# A minibinder against a probable phage head completion protein

The site on this probable phage head completion protein from Gammaproteobacteria poses a problem of mixed chemistry. Its largely helical surface presents a phenylalanine, a methionine and small alanines, with charged and polar side chains close by, so a partner has to cover nonpolar ground while accommodating groups that prefer water.

Target sequence: MSFSGKSNAVIEATLANDGFFPDLSLAEFQRVYRIPAEYHGDMVAAHVRQAMLDINFSLAMRKAEWLGGGFKTLDAVGAEQLDGHNVLVLYYLRAVSCRAKASLLNAFATMNRRAQAENLAKESDDTEQSLLSDSVRALRRLLGAATGITAELL

Starting minibinder, 69 residues: GLTKEEIMEMLEKIQEEAYDAKTEEELQEVIKELDEIFDENLPDYKEIKEDLIKDFEKFFKSKIEEENQ

Folding the sequences together gives this model.
Amino acid sequence: MSFSGKSNAVIEATLANDGFFPDLSLAEFQRVYRIPAEYHGDMVAAHVRQAMLDINFSLAMRKAEWLGGGFKTLDAVGAEQLDGHNVLVLYYLRAVSCRAKASLLNAFATMNRRAQAENLAKESDDTEQSLLSDSVRALRRLLGAATGITAELL
Amino acid sequence: GLTKEEIMEMLEKIQEEAYDAKTEEELQEVIKELDEIFDENLPDYKEIKEDLIKDFEKFFKSKIEEENQ
Repeated sequence: MSFSGKSNAVIEATLANDGFFPDLSLAEFQRVYRIPAEYHGDMVAAHVRQAMLDINFSLAMRKAEWLGGGFKTLDAVGAEQLDGHNVLVLYYLRAVSCRAKASLLNAFATMNRRAQAENLAKESDDTEQSLLSDSVRALRRLLGAATGITAELL
Repeated sequence: GLTKEEIMEMLEKIQEEAYDAKTEEELQEVIKELDEIFDENLPDYKEIKEDLIKDFEKFFKSKIEEENQ
């Protein structure tokens, strides 16, 4: 008899996106961002899903511009590659993943699961604030130089 | 007509209103404004408008669900 099994089922899952932004592998997220295996997979998936929704909202106008330019997926936009990967896709995954991990750190601290939050932070040097800063930096790369900020500097 | 820059500023303001919407009525008012801007200035981009509306609705629903936990 097995399984509280939900963390195992989620570890292998791919979260489908909207057809334009890339789907996200939960297995890769957990491995790359060093999410301890004992964390409940449904909780991990919920935080990643919310981060995807938040980042996709922040990019909604940029996506509309790309769709208007005839691009059907983020991977089709731009030619810049890093190690065989589209750089915009790497920035997107970083923006989502950093935001999701920051959200996990915050959730455990506020829900009296401090030992789990300490284990998550202990797996890396990440803090909630450093992850949010990294997420914003990656997001700004996707938004490009021509944002409202440029108008304020001129 | 409006310039491209003026249209983009209007759309950015609408995105901010969508971010701040707290009720379904507020969201529907935002969607109505989006419809008007697209119909008047970007009539050939109807599919993009519908996609943008879906993005706003997904975000709004997720925000309301988080608040009602």

Every structure, contact and binding outcome here comes from computational prediction rather than measurement.

The binder starts with helices 1 and 3 against the site. Its Q15, A18, Y19, F56 and F59 surround target F57, while its L11 and L52 meet target M61. Each step applies substitutions to the baseline, meaning the best design so far. Residues belong to the binder unless marked as the target's.

## Helices 1 and 3 around target F57 and M61

Step 1 combines Y19R and D55P. Y19 rests on target F57, and D55, in helix 3, forms a salt bridge with target K63 while lying near the like charge of target D18. In this variant, predicted recognition of the target is far poorer than in the baseline. No reliable binding pose emerges. Proline is the likelier culprit, since it removes the salt bridge and lacks the backbone NH that a helix needs for hydrogen bonding.

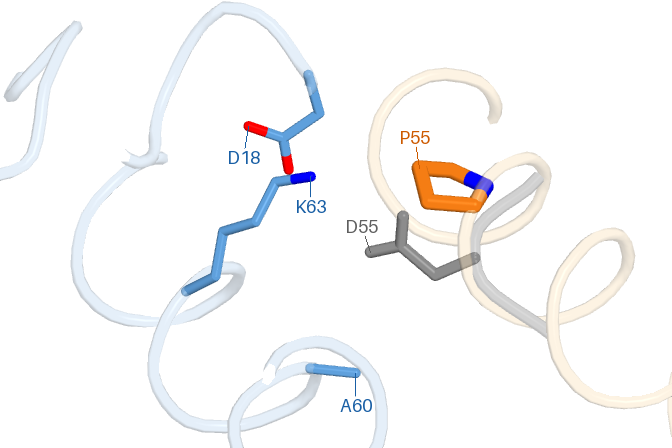
D55P overlaid on the baseline pose near target D18, A60 and K63, with the old side chain in gray, the new one in orange and target residues in blue. Each close-up shows one of several predicted models, with close polar atoms joined by dashes; some don't hold up in repeat predictions, and the text doesn't count them.

Step 2 pairs Q15R with E66N. Q15, in helix 1, hydrogen-bonds to the backbone of target F57 and lies against target F57 and M61, whereas E66, late in helix 3, only grazes target Q50. As a result of the pair, predicted affinity decreases sharply. The binder can no longer be placed with confidence. Arginine may be too long to reproduce the glutamine's hydrogen bond in the same space.

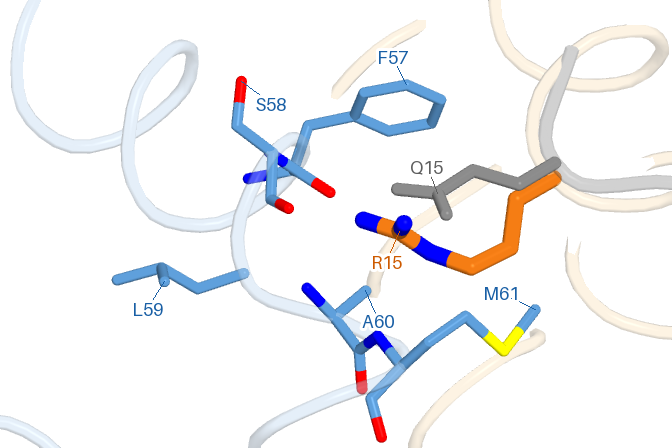
Q15R overlaid on the baseline pose, beside target F57, S58 and M61.

Step 3 evaluates Q15G and F59M, which replace that same glutamine and a helix 3 ring lying against target F57. This binder is predicted to bind much more weakly than the baseline. Its position on the target is uncertain. Glycine offers no side chain and favors helices poorly, while methionine gives up aromatic packing, so either could contribute.

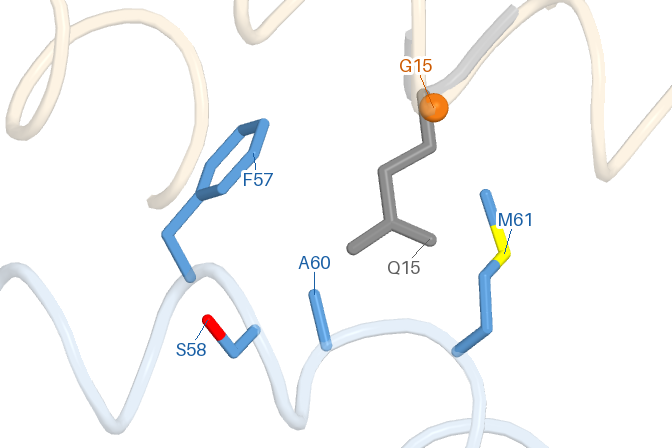
Q15G superimposed on the baseline pose, with target F57, A60 and M61.

Step 4 introduces E5P and E66L. E5, early in helix 1, has no lasting target contact, and E66 sits at the fringe of target Q50. Carrying these substitutions, the modelled complex appears far less stable than the baseline. It has no well-defined pose, and the slight original contacts do not explain the loss. Proline may disturb helix 1, or the glutamates may matter through overall charge.

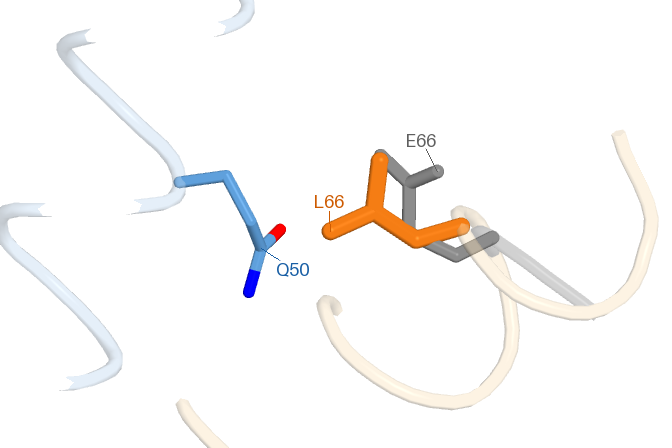
E66L overlaid on the baseline pose near target Q50.

Step 5 joins F56W to E66L. F56 presses on target F57 from helix 3, while E66 just reaches target Q50. Basically, the pair pushes predicted binding steeply downward. No dependable arrangement is found. The larger indole could crowd the residues around target F57, although its effect cannot be separated from that of E66L.

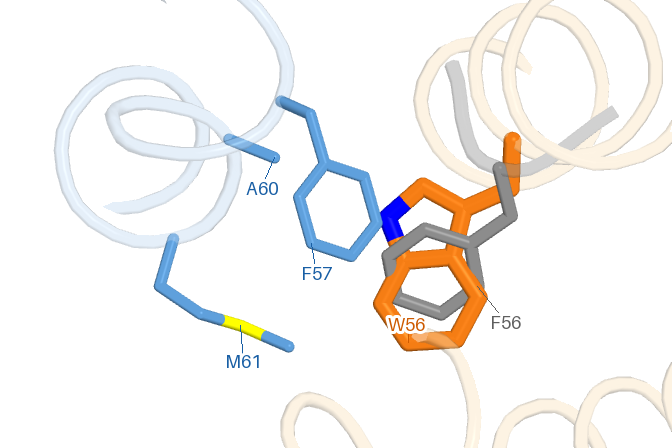
F56W laid onto the baseline pose, with target F57, A60 and M61.

Step 6 makes L11I, at a leucine touching target M61, and E66D, at the edge of target Q50. In this variant, computed recognition is much poorer than in the baseline. The docking is unresolved. Isoleucine branches next to the backbone and may fit the methionine less well. However, every variant lacking E66 has fared badly, so that glutamate may matter more than its contact suggests.

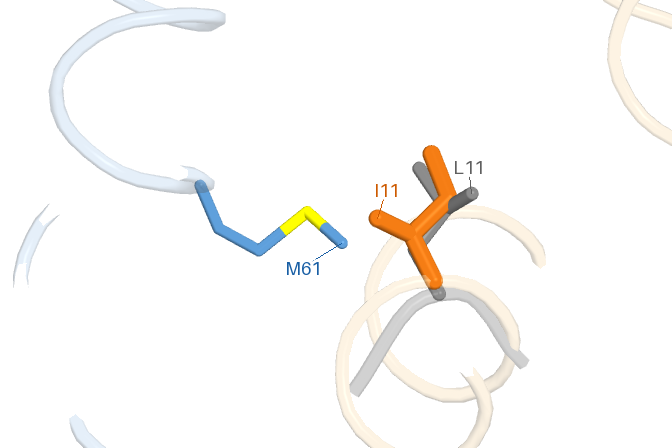
L11I overlaid on the baseline pose next to target M61.

Step 7 combines Y45L and F59M. Y45, in the loop before helix 3, brushes target G68, and F59 contacts target F57. As a result of these substitutions, expected affinity falls greatly. Again the pose is unreliable. Both variants with F59M share this fate, which suggests, without isolating it, a preference for a ring at position 59.

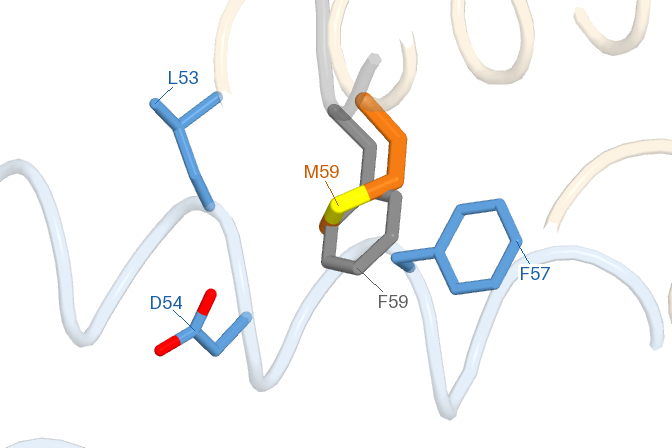
F59M with target L53, D54 and F57.

## Helix 3 and its neighbors, from target F57 to L67

Step 8 evaluates D55S and F59I, replacing the salt-bridge partner of target K63 and the ring against target F57. This binder is predicted to bind more weakly than the baseline. S55 only skims target N56, F57 and A60. I59 still meets target F57, but A18 loses its contact there, while M8 gains one with target M61. The missing salt bridge and the altered packing are both plausible causes.

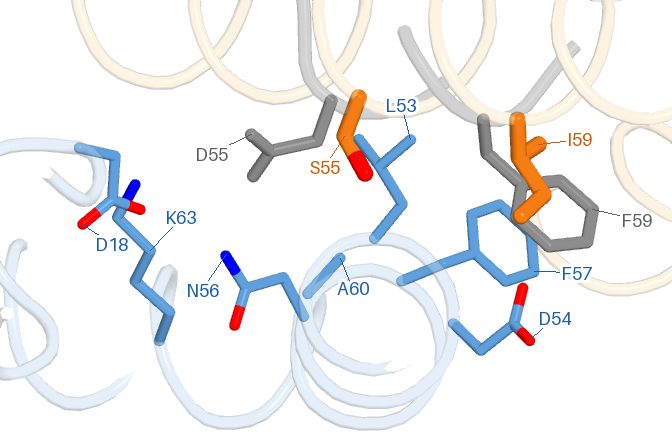
F59I and D55S, with target D18, N56, F57, A60 and K63.

Step 9 introduces A18V and F59Y, at residues that touch target F57 from helices 1 and 3. Carrying both, the modelled complex appears more stable than the baseline, and this design becomes the new baseline. V18 and Y59 each keep the contact with target F57, although Q15 no longer lies against target M61. Valine adds nonpolar bulk and tyrosine preserves the ring, so together they may enclose the target's phenylalanine more snugly.

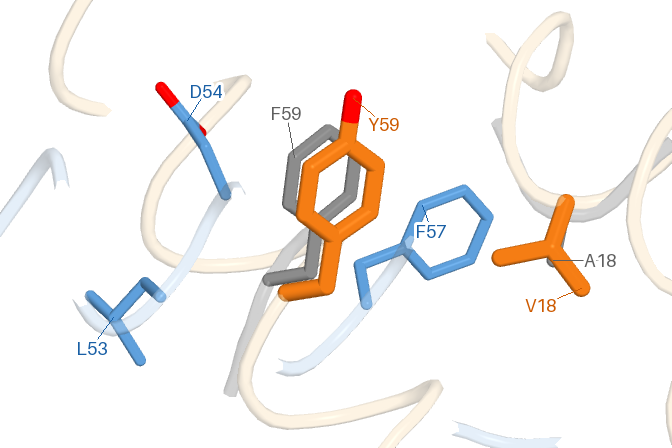
F59Y and A18V, with target L53, D54 and F57.

Step 10 makes I48V and D51S, early in helix 3. I48 sits against target A64 and L67, and D51 forms a salt bridge with target K63. Basically, the pair pushes predicted binding upward, and both substitutions are carried forward. V48 keeps the same partners, S51 lightly touches target K63 and L67, and Y45 now settles onto target G68. Smaller side chains may let this end of the helix sit closer, and the lost salt bridge may be affordable because D55 also pairs with target K63.

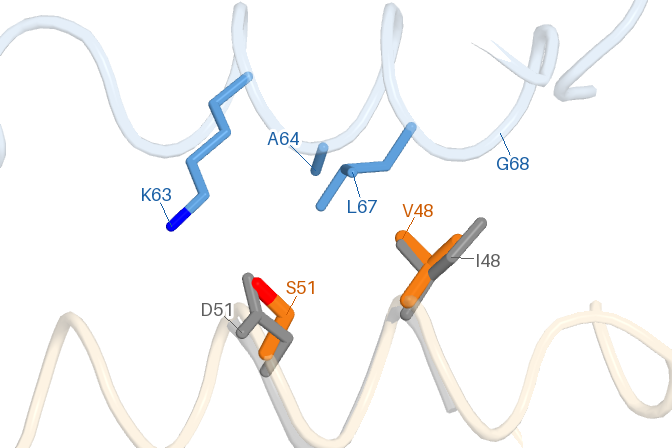
I48V and D51S, with target K63, A64, L67 and G68.

Step 11 pairs E47T with F56W. E47 has no persistent target contact in this baseline, and F56 lies against target F57. In this variant, predicted recognition is poorer than in the baseline. W56 still contacts target F57 and T47 finds no partner, so the contacts leave the decline unexplained. Both variants with tryptophan here lose ground, hinting that phenylalanine is the better size.

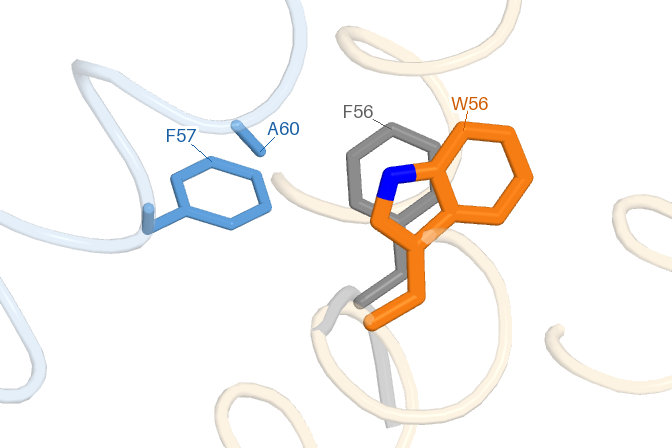
F56W beside target F57 and A60.

Step 12 combines I14L and Y19R in helix 1. I14 makes no steady contact with the target, while Y19 rests on target F57. As a result of the pair, predicted affinity increases, and the baseline takes on both substitutions. R19 still lies against target F57, and L14 remains without a target partner. Elsewhere, K4 meets target T150, E47 forms a salt bridge with target K72, and D55 closes on target A60, while K58 loses its packing against target L53.

These scattered changes suggest a small shift in how the binder sits, which either substitution could cause. That R19 is accepted here also supports blaming the proline in step 1.

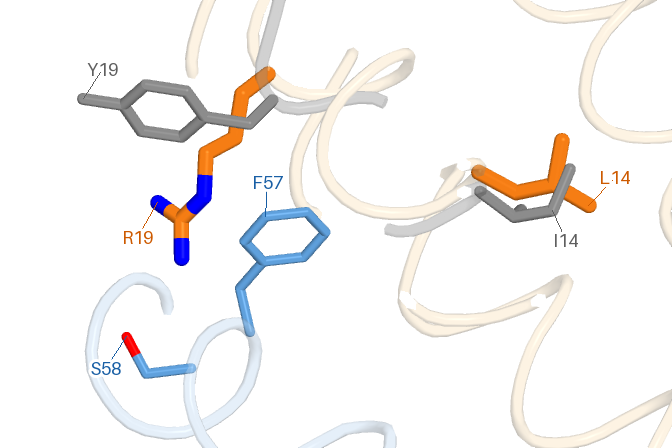
Y19R and I14L, with target F57 and S58.

## Polar contacts with target Q50 and K63

Step 13 evaluates E40P and S62G. E40, in helix 2, has no regular target partner, and S62, in helix 3, hydrogen-bonds to target Q50. This binder is expected to bind more weakly than the baseline. G62 only grazes target Q50 and L53. Packing is also lost between K4 and target T150, M8 and target E65, and Y45 and target G68. Beyond removing a hydrogen bond, the pair may loosen the fold, since both new residues tend to destabilize helices.

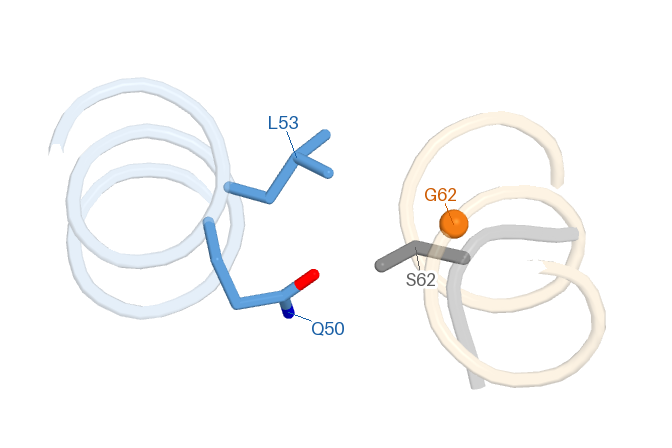
S62G near target Q50 and L53.

Step 14 introduces V30I and D55S. V30, in helix 2, has no stable contact with the target. D55 pairs with target K63, rests on target A60 and lies near target D18. Carrying these substitutions, the computed complex appears less stable than the baseline. I30 gains no contact, and S55 merely brushes target F57, A60 and K63. As in step 8, the salt bridge seems worth more than any relief from repulsion by target D18.

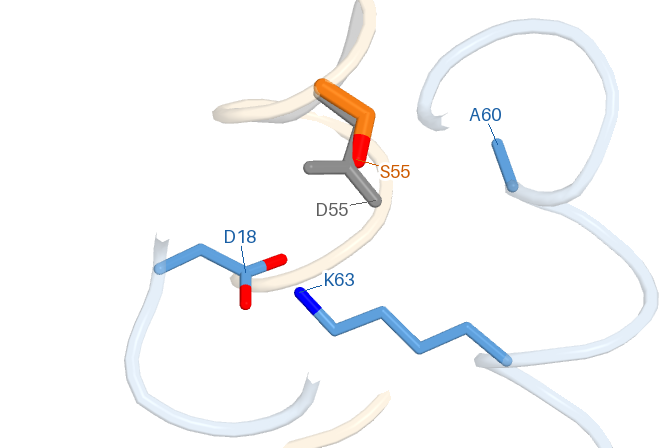
D55S with target D18, A60 and K63.

## The face of helix 3 and the loop before it

Step 15 makes K58Y and Y59M. K58 is in marginal contact with target D18 and L53, and Y59 leans on target F57. Basically, the pair pushes predicted binding far downward. The binder has no trustworthy placement. This fits a preference for an aromatic residue at position 59, though a bulky tyrosine at position 58 could also interfere.

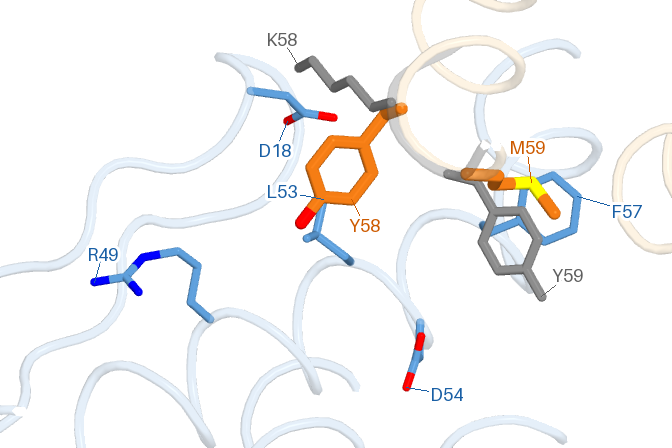
Y59M and K58Y overlaid on the baseline pose, with target D18, L53 and F57.

Step 16 combines Y45F and D55A. Y45 now lies against target G68 and L153, and D55 engages target K63 and A60. In this variant, modelled recognition is far poorer than in the baseline. F45 keeps target G68 but loses target L153, and A55 only skims target F57 and A60. Losing the salt bridge probably contributes, and the tyrosine hydroxyl may help seat the loop.

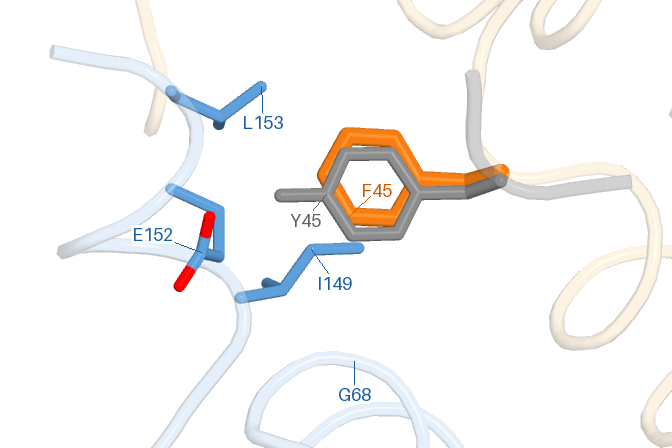
Y45F with target G68, I149, E152 and L153.

Step 17 pairs Q28E with S51F. Q28, in helix 2, has no consistent target contact, while S51 hydrogen-bonds to target K63 in the current baseline. As a result of the pair, predicted affinity drops sharply. F51 trades that bond for contact with target L67, E28 stays without a target partner, and K4 loses its packing on target T150. The large ring may hold the helix away from the target, so a new nonpolar contact need not be a gain.

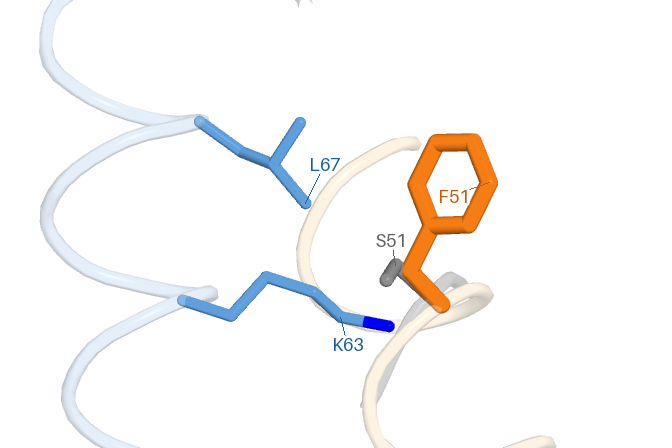
S51F beside target K63 and L67.

Step 18 evaluates L52I and Y59I. L52 covers target A60 and M61, and Y59 meets target F57. This binder is predicted to bind far more weakly than the baseline. No convincing pose results. Branching near the backbone may spoil the central fit at position 52, and position 59 again loses its ring.

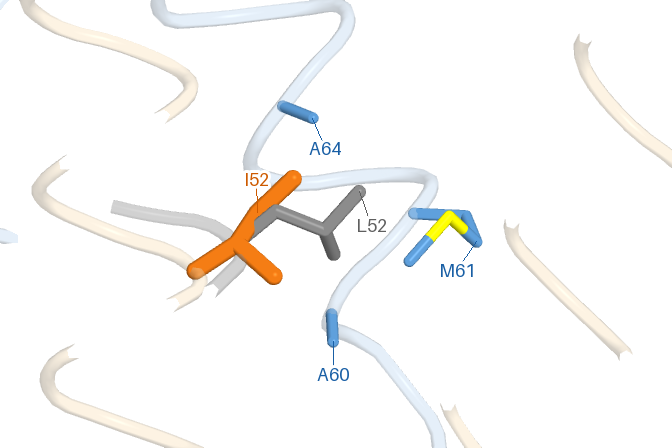
L52I superimposed on the baseline pose, with target A60, M61 and A64.

Step 19 introduces E47Y and V48I. E47 forms the salt bridge with target K72, and V48 sits against target A64 and L67. Carrying both, the modelled complex appears much less stable than the baseline. Its geometry is uncertain. Earlier baselines accommodate I48, so the lost charge or added bulk at position 47 is the stronger suspect, although isoleucine may also undo a closer fit.

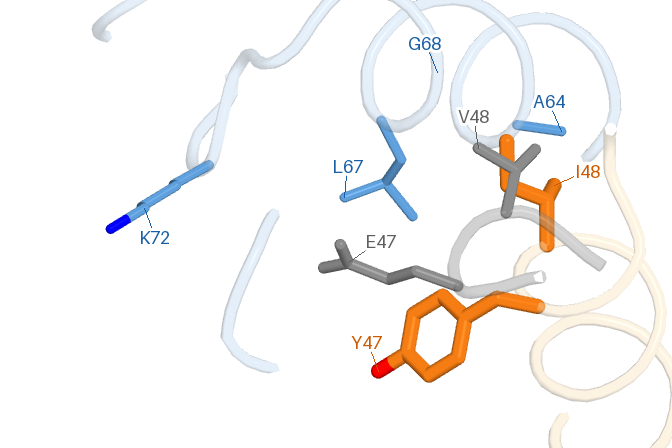
V48I and E47Y overlaid on the baseline pose, with target A64, L67 and K72.

## The whole interface

The best design is the one from step 12, which carries I14L, A18V, Y19R, I48V, D51S and F59Y. It is predicted to bind far better than the starting design, and its interface is modelled with confidence.

Final sequence: GLTKEEIMEMLEKLQEEVRDAKTEEELQEVIKELDEIFDENLPDYKEVKESLIKDFEKYFKSKIEEENQ

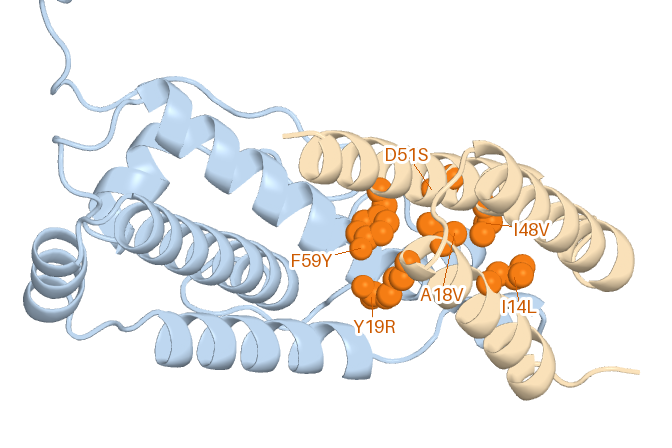
The final complex, with the target in pale blue, the binder in pale orange and the side chains that differ from the start as orange spheres.

Because the substitutions come in pairs, preferences at single positions remain inferences. The predictions favor enclosing target F57 with aromatic F56 and Y59, a compact nonpolar V18, and a side chain at position 19 able to lie against the ring, as arginine does. Q15 adds a hydrogen bond to the target backbone, and leucines at positions 11 and 52 cover target M61.

Toward target A64 and L67, the predictions favor the small side chains V48 and S51, with Y45 against target G68 and L153. Around this core they favor acidic D55 and E47 opposite target K63 and K72, and a hydrogen-bonding S62 beside target Q50.

The predictions argue against proline or glycine within the helices, nonaromatic residues at position 59, extra bulk at positions 51 and 56, isoleucine at positions 11 and 52, and removal of the charge at position 55. They also give reason to keep E66, even though its contacts do not show why.